# Minibinder design against a Bacillota DUF6883 protein

The target was a DUF6883 domain-containing protein from Bacillota.

Target sequence: MGGRGASSYRVIKRLKNYQRATIPRHKMTDYLLNPNGDKNKADFFKTLGYNMKNRERLKKDILAKLKMNKALSYGKNINGDEVFQVNMLLGISKKRMVATGWVIPKGSKAPRLVTAYHNKKLKGRSKQ

Starting binder: GLSLEEAIEELAKRGVKDADAVRAAMKQVLVDLQPEPNYNPEDPEANLKGFSVDYIYNAYKRYKAEQAAQ

Folding the sequences together gives this model.
Amino acid sequence: MGGRGASSYRVIKRLKNYQRATIPRHKMTDYLLNPNGDKNKADFFKTLGYNMKNRERLKKDILAKLKMNKALSYGKNINGDEVFQVNMLLGISKKRMVATGWVIPKGSKAPRLVTAYHNKKLKGRSKQ
Amino acid sequence: GLSLEEAIEELAKRGVKDADAVRAAMKQVLVDLQPEPNYNPEDPEANLKGFSVDYIYNAYKRYKAEQAAQ
Repeated sequence: MGGRGASSYRVIKRLKNYQRATIPRHKMTDYLLNPNGDKNKADFFKTLGYNMKNRERLKKDILAKLKMNKALSYGKNINGDEVFQVNMLLGISKKRMVATGWVIPKGSKAPRLVTAYHNKKLKGRSKQ
Repeated sequence: GLSLEEAIEELAKRGVKDADAVRAAMKQVLVDLQPEPNYNPEDPEANLKGFSVDYIYNAYKRYKAEQAAQ
């Protein structure tokens, strides 16, 4: 039995301020696409056709999907950041539903990507 | 994978003397993990197990750079 990240949330039409969304470079280079950051995530994104060499493609694809998908709003985390999830269909060679996690830092207007992972519960859906 | 405290010991051998800064850096990582489906709210430090020493070092460097820019 592991922890569960999901608690109560509200569905909203789009990620708040999605036009301003950013993806920190280190999330790509040190984490999602780096086996020394998170091997399971790096392996998963590799099955979709994303790797360190085309990391800008993954960034572009994630940002482009924000305007097409509903978001889940989870309220604020312990730092006072607003927390959201956006499920989206991603992939070059194979497509899968990916949950992307976002925060809007306290005092900021720009959502920042914090994580992304295979959302096995939403098998293949492109919109909700 | 190493626990956070094991990684701190390894980093100390590499000259990283500010263990509290390492812990602070990884506390922010822990916060960013809360949306994860496997996040364990009952044992927050369990969520930090398994990160490589290199990952933790890079997080520490980013944290120090942010503190210097205050």

Every structure here, and every verdict on whether a change strengthened, weakened or preserved binding, was computed rather than measured.

## Helix 2 and the adjoining loop

The first mutant carried P35I in binder helix 2, where Pro35 made a backbone hydrogen bond to the target's Tyr117. After this change, the binder was predicted to hold the target far more tightly than the starting design did. Ile35 lay against target Met1, Gly101, Val114 and Thr115, so its branched hydrocarbon probably covered a surface that proline had left open. This mutant became the template, the design on which changes were made and against which they were judged.

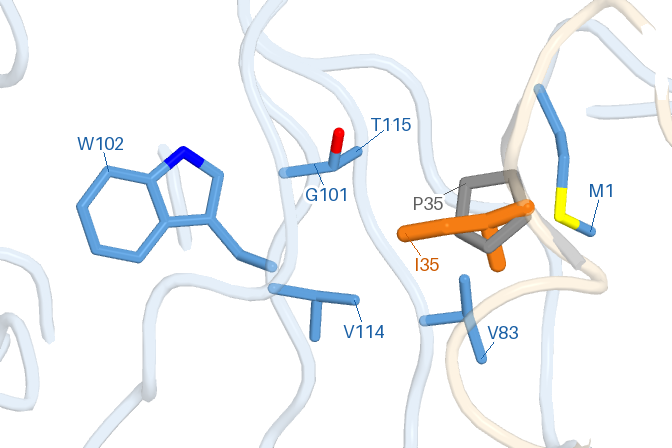
P35I near target Met1, Gly101, Val114 and Thr115, with the old side chain in gray, the new one in orange and target residues in blue. Each close-up shows one of several predicted models, with close polar atoms joined by dashes; the description keeps to bonds found in a majority of the models.

E36D shortened the binder's loop residue Glu36, which hydrogen-bonded to target Tyr31 and Thr115 and formed a salt bridge with Lys41. Predicted binding fell far below the template's. Asp36 kept the links to Lys41 and Thr115 but lost the bond to Tyr31 and the snug fit against Thr115. New contacts from binder Phe51 and Arg62 did not compensate, suggesting that reach mattered as well as charge.

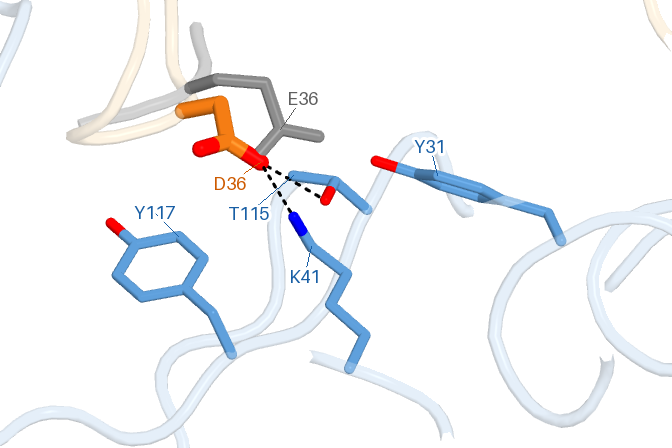
E36D beside target Tyr31, Lys41, Thr115 and Tyr117.

E36R reversed the charge of that glutamate, while Y55Q replaced a helix 4 tyrosine resting on target Asp30. With both in place, the binder was expected to bind much worse. No reliable bound arrangement emerged. Arginine may have been repelled by target Lys41, but its effect could not be separated from the loss of the aromatic ring.

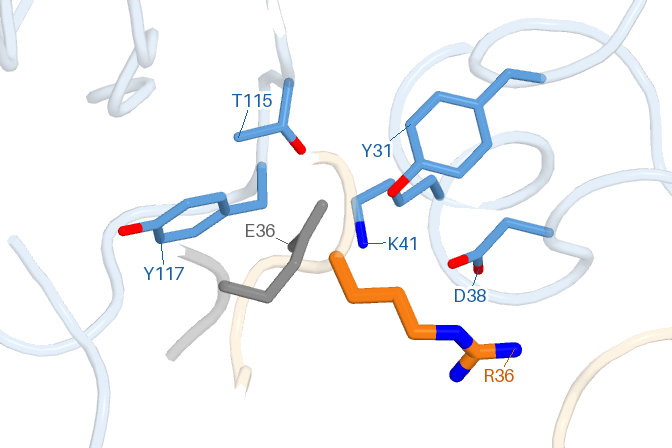
E36R laid onto the template's pose, near target Tyr31, Asp38, Lys41 and Thr115.

N40Y put an aromatic ring in the binder's loop, where Asn40 only grazed target Arg4. The modelled hold on the target became far looser than the template's. The binder could not be placed with confidence, which so faint an original contact did not explain.

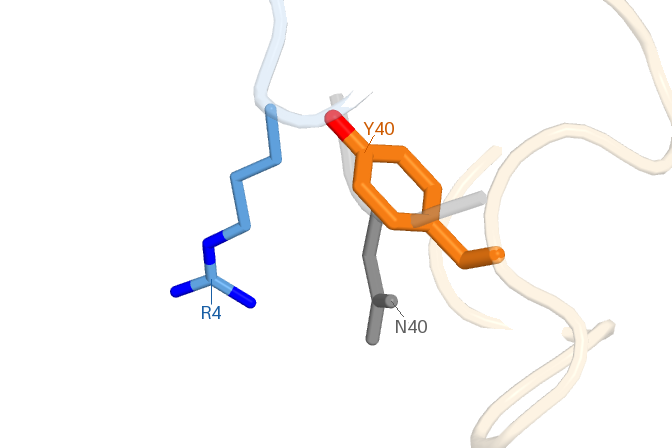
N40Y laid onto the template's pose, beside target Arg4.

V31H and D32W came together in helix 2. Binder Val31 leaned on target Asn79, while Asp32 formed salt bridges with target Lys27 and Arg112 and touched Val114. Computed binding dropped sharply relative to the template. The complex was too uncertain to yield contacts. Trading an acid between two positive residues for a bulky ring was a likely cost, though the histidine may have contributed.

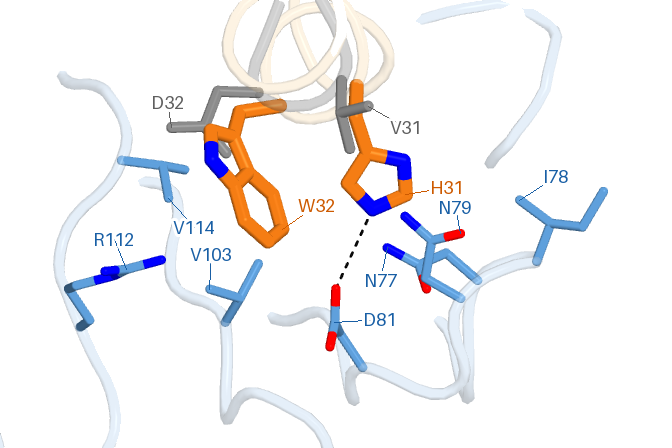
V31H and D32W near target Ile78, Asn79, Arg112 and Val114.

P37N replaced the binder's loop proline that sat against target Tyr117. With asparagine there, the prediction was for much weaker binding. No dependable pose was found. Proline restricts the backbone and offers a nonpolar face to aromatic rings, and either property may have been missed.

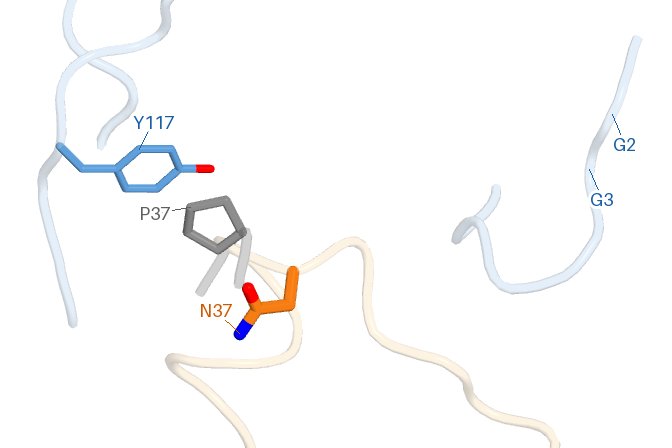
P37N near target Gly2, Gly3 and Tyr117.

N40V placed a small, branched hydrophobic residue where binder Asn40 had brushed target Arg4. After this change, the binder was predicted to hold on far more loosely than the template. Its position was unresolved. Since tyrosine had fared similarly, asparagine may have supported the shape of the loop itself.

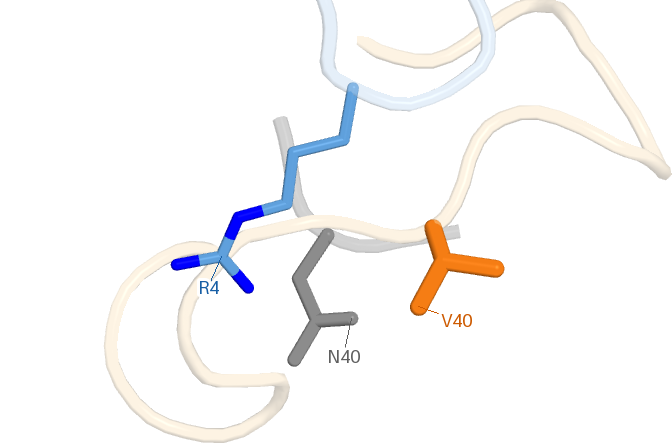
N40V laid onto the template's pose, beside target Arg4.

## The loop and helix 4

E36W was combined with R62Y. Binder Glu36 engaged target Tyr31, Lys41 and Thr115, while Arg62 in helix 4 lay against target His26 and formed a salt bridge with Asp30. With the two aromatics in place, the binder was expected to bind far worse. No trustworthy complex resulted, plausibly because neither ring could replace a salt bridge.

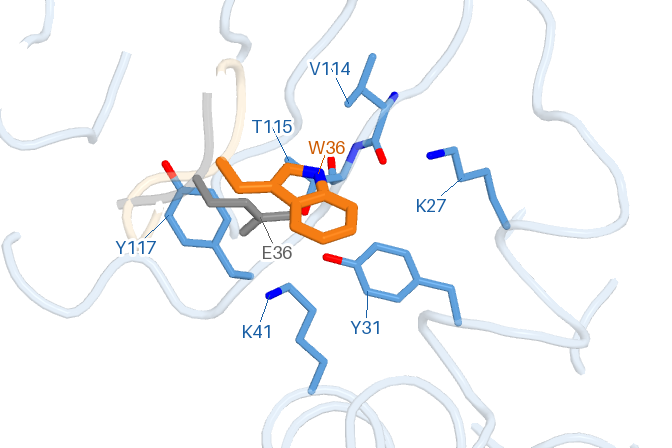
E36W laid onto the template's pose, near target Lys27, Tyr31, Lys41 and Thr115.

E36N alone put a shorter, neutral amide where binder Glu36 had reached target Tyr31, Lys41 and Thr115. Predicted binding went steeply down against the template. Unlike aspartate, asparagine gave no well-defined pose, perhaps because it gave up charge as well as length.

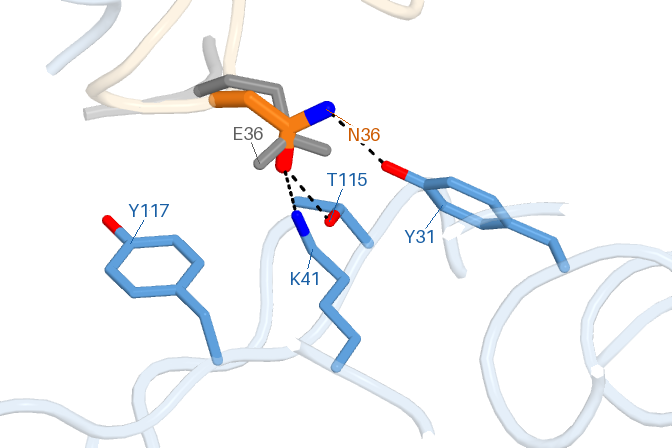
E36N beside target Tyr31, Lys41, Thr115 and Tyr117.

N40Q lengthened the binder's amide near target Arg4, and R62N removed the arginine that met target His26 and Asp30. After these changes, the modelled binder held on more loosely than the template. Gln40 found no lasting partner, and Asn62 still touched His26 but lost the salt bridge. Binder Asp32 also parted from target Lys27. These lost charge pairs probably outweighed a new hydrogen bond from binder Asn58 to target Asp30 and a contact from binder Ile35 to target Val83.

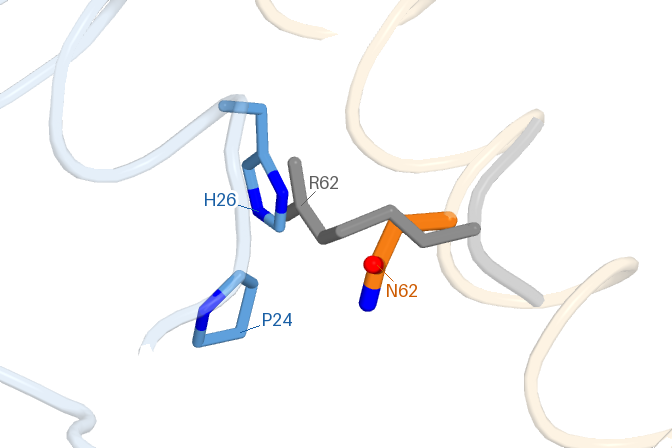
R62N near target Pro24 and His26, with the template laid onto the mutant's pose.

E36Q neutralized the binder glutamate paired with target Lys41, and P37Q removed the proline against target Tyr117. With both glutamines present, the binder was computed to bind much worse. Its placement was uncertain. Preserving length at position 36 was not enough in this pair, although the lost proline could also have accounted for the result.

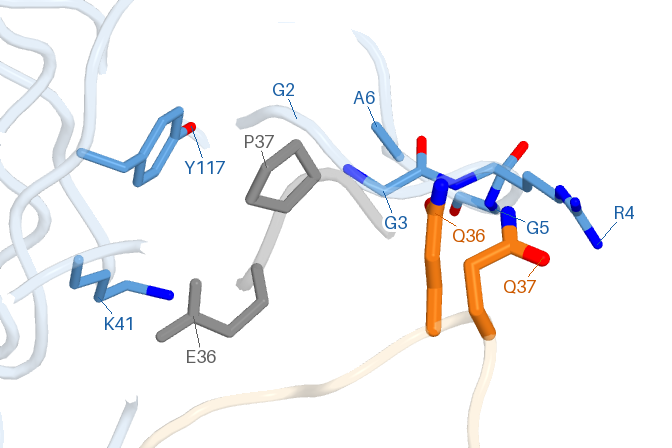
E36Q and P37Q laid onto the template's pose, near target Gly3, Arg4, Lys41 and Tyr117.

Y39W enlarged a binder loop residue that skimmed target Arg4, while R62K exchanged the arginine at target His26 and Asp30 for another base. Predicted binding was far down on the template. Although both changes kept their chemical class, no credible pose emerged, and the contacts did not reveal which was responsible.

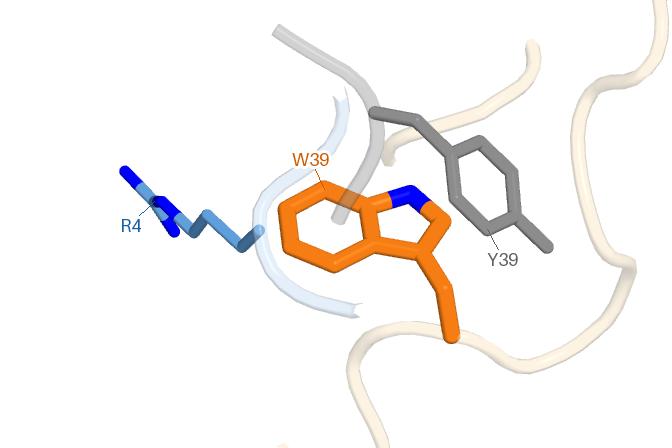
Y39W laid onto the template's pose, beside target Arg4.

F51D put an acid in place of binder Phe51, a loop residue with no consistent target contact in this template. With aspartate there, much poorer binding was expected. The complex could not be modelled reliably. No lost contact explained this, but the ring may have stabilized the binder's own fold.

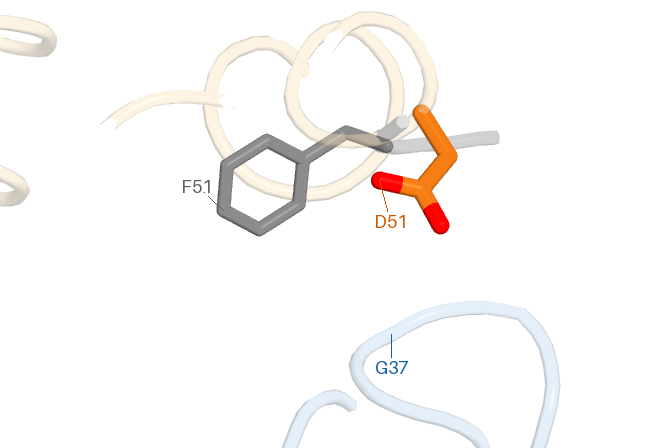
F51D near target Gly37.

E36L and R62H replaced the binder's salt-bridge partners for target Lys41 and Asp30, respectively. Afterwards, the predicted grip was far weaker than the template's. No clear binding position remained. Leucine could make none of glutamate's polar side-chain bonds, and histidine is short and mostly neutral, so both sites may have suffered.

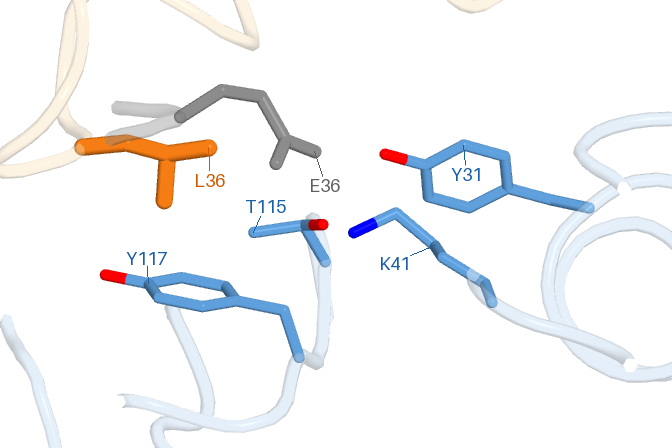
E36L beside target Tyr31, Lys41, Thr115 and Tyr117.

## Helix 3 and the surrounding contacts

G50K added a long, positive side chain to helix 3, where binder Gly50 had no stable target contact. Computed binding rose far above that of the template, which still carried only P35I. Lys50 hydrogen-bonded to target Tyr31 and formed a salt bridge with Asp38, apparently outweighing its closeness to the target's positive Lys41. Binder Phe51 also settled against target Tyr31 and Gly37, and binder Arg62 gained a hydrogen bond to target His26. G50K joined the template.

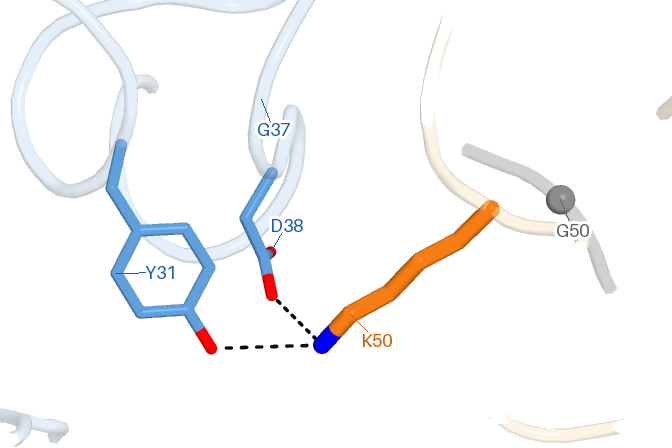
G50K beside target Tyr31, Gly37 and Asp38.

D43N neutralized a binder loop residue that had no regular partner on the target. With it in place, the binder was predicted to bind about as well as the template. Asn43 likewise made no lasting contact, which probably explained the tolerance, though binder Phe51 lost touch with target Gly37. The change was not kept.

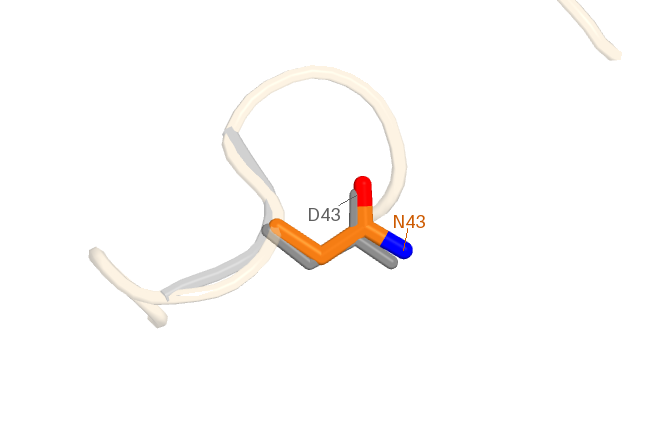
D43N, with no target residue close enough to be drawn.

I35G removed the binder side chain lying on target Val83, Gly101, Val114 and Thr115, and R62Q replaced the arginine bonded to target His26 and Asp30. After both changes, the modelled hold was much looser than the template's. The binder shifted: Gly35 only skirted target Gly3, Arg4 and Tyr117, and Gln62 met target Pro24, His26 and Arg112 with no salt bridge. Binder Asp32 lost target Lys27 and approached the like-charged Asp81, while binder Lys50 lost its bond to target Tyr31. Weakening two anchors at once seemed to have unsettled others.

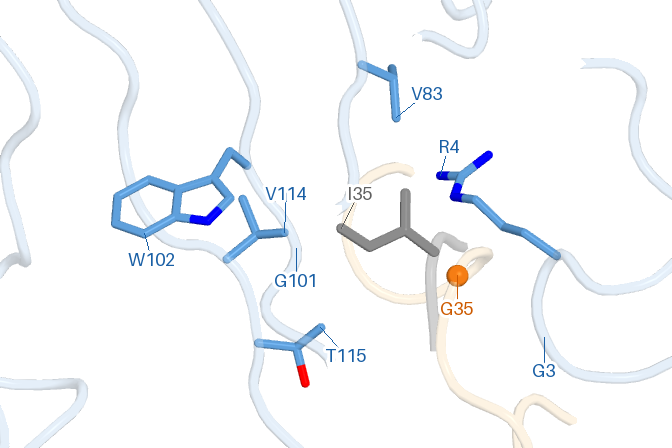
I35G near target Val83, Gly101, Val114 and Thr115.

N47S in helix 3 came with D54E in helix 4, and neither original binder residue had a persistent target contact. With the pair in place, the binder was expected to bind better than the template. Ser47 found no partner, and Glu54 only brushed target Asn36. However, binder Lys50 now nestled against target Tyr31 and Asp38, and binder Ser52 hydrogen-bonded to the backbone of target Asn36. The benefit was probably indirect and could not be assigned to either change alone. Both were kept.

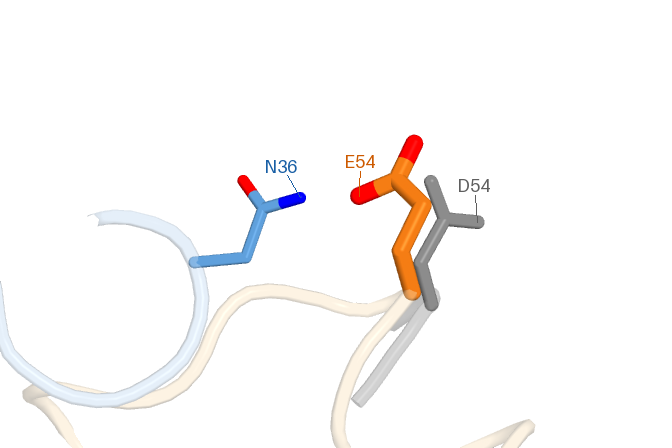
D54E beside target Asn36.

## The interface as a whole

The best design combined P35I, N47S, G50K and D54E. Its interface was modelled with confidence, and its predicted binding was far better than the starting binder's.

Final binder: GLSLEEAIEELAKRGVKDADAVRAAMKQVLVDLQIEPNYNPEDPEASLKKFSVEYIYNAYKRYKAEQAAQ

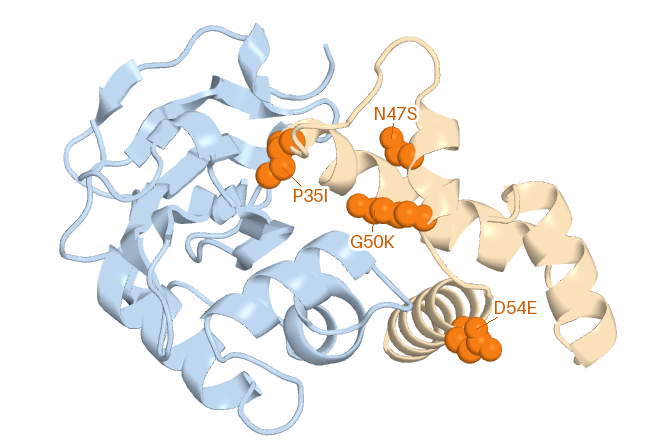
The final complex, with the target in pale blue, the binder in pale orange and the side chains changed from the start as orange spheres.

The predictions favored a hydrophobic side chain such as isoleucine at binder position 35, against target Gly101, Val114 and Thr115, and a lysine at 50 that reached target Tyr31 and Asp38. At 36 they favored glutamate, whose length and charge suited target Tyr31, Lys41 and Thr115. Even aspartate was a poor substitute.

They also favored keeping binder Asp32 between target Lys27 and Arg112, and binder Arg62 at target His26 and Asp30, with packing from the binder's Val31 and Tyr55, although these residues were changed only in double mutants. Binder Ser52 bonded to the backbone of target Asn36 but was never varied.

The changes to avoid, by these predictions, were those that removed salt bridges or replaced binder Pro37, Asn40 or Phe51. The last two showed that a residue with little target contact was not necessarily free to change.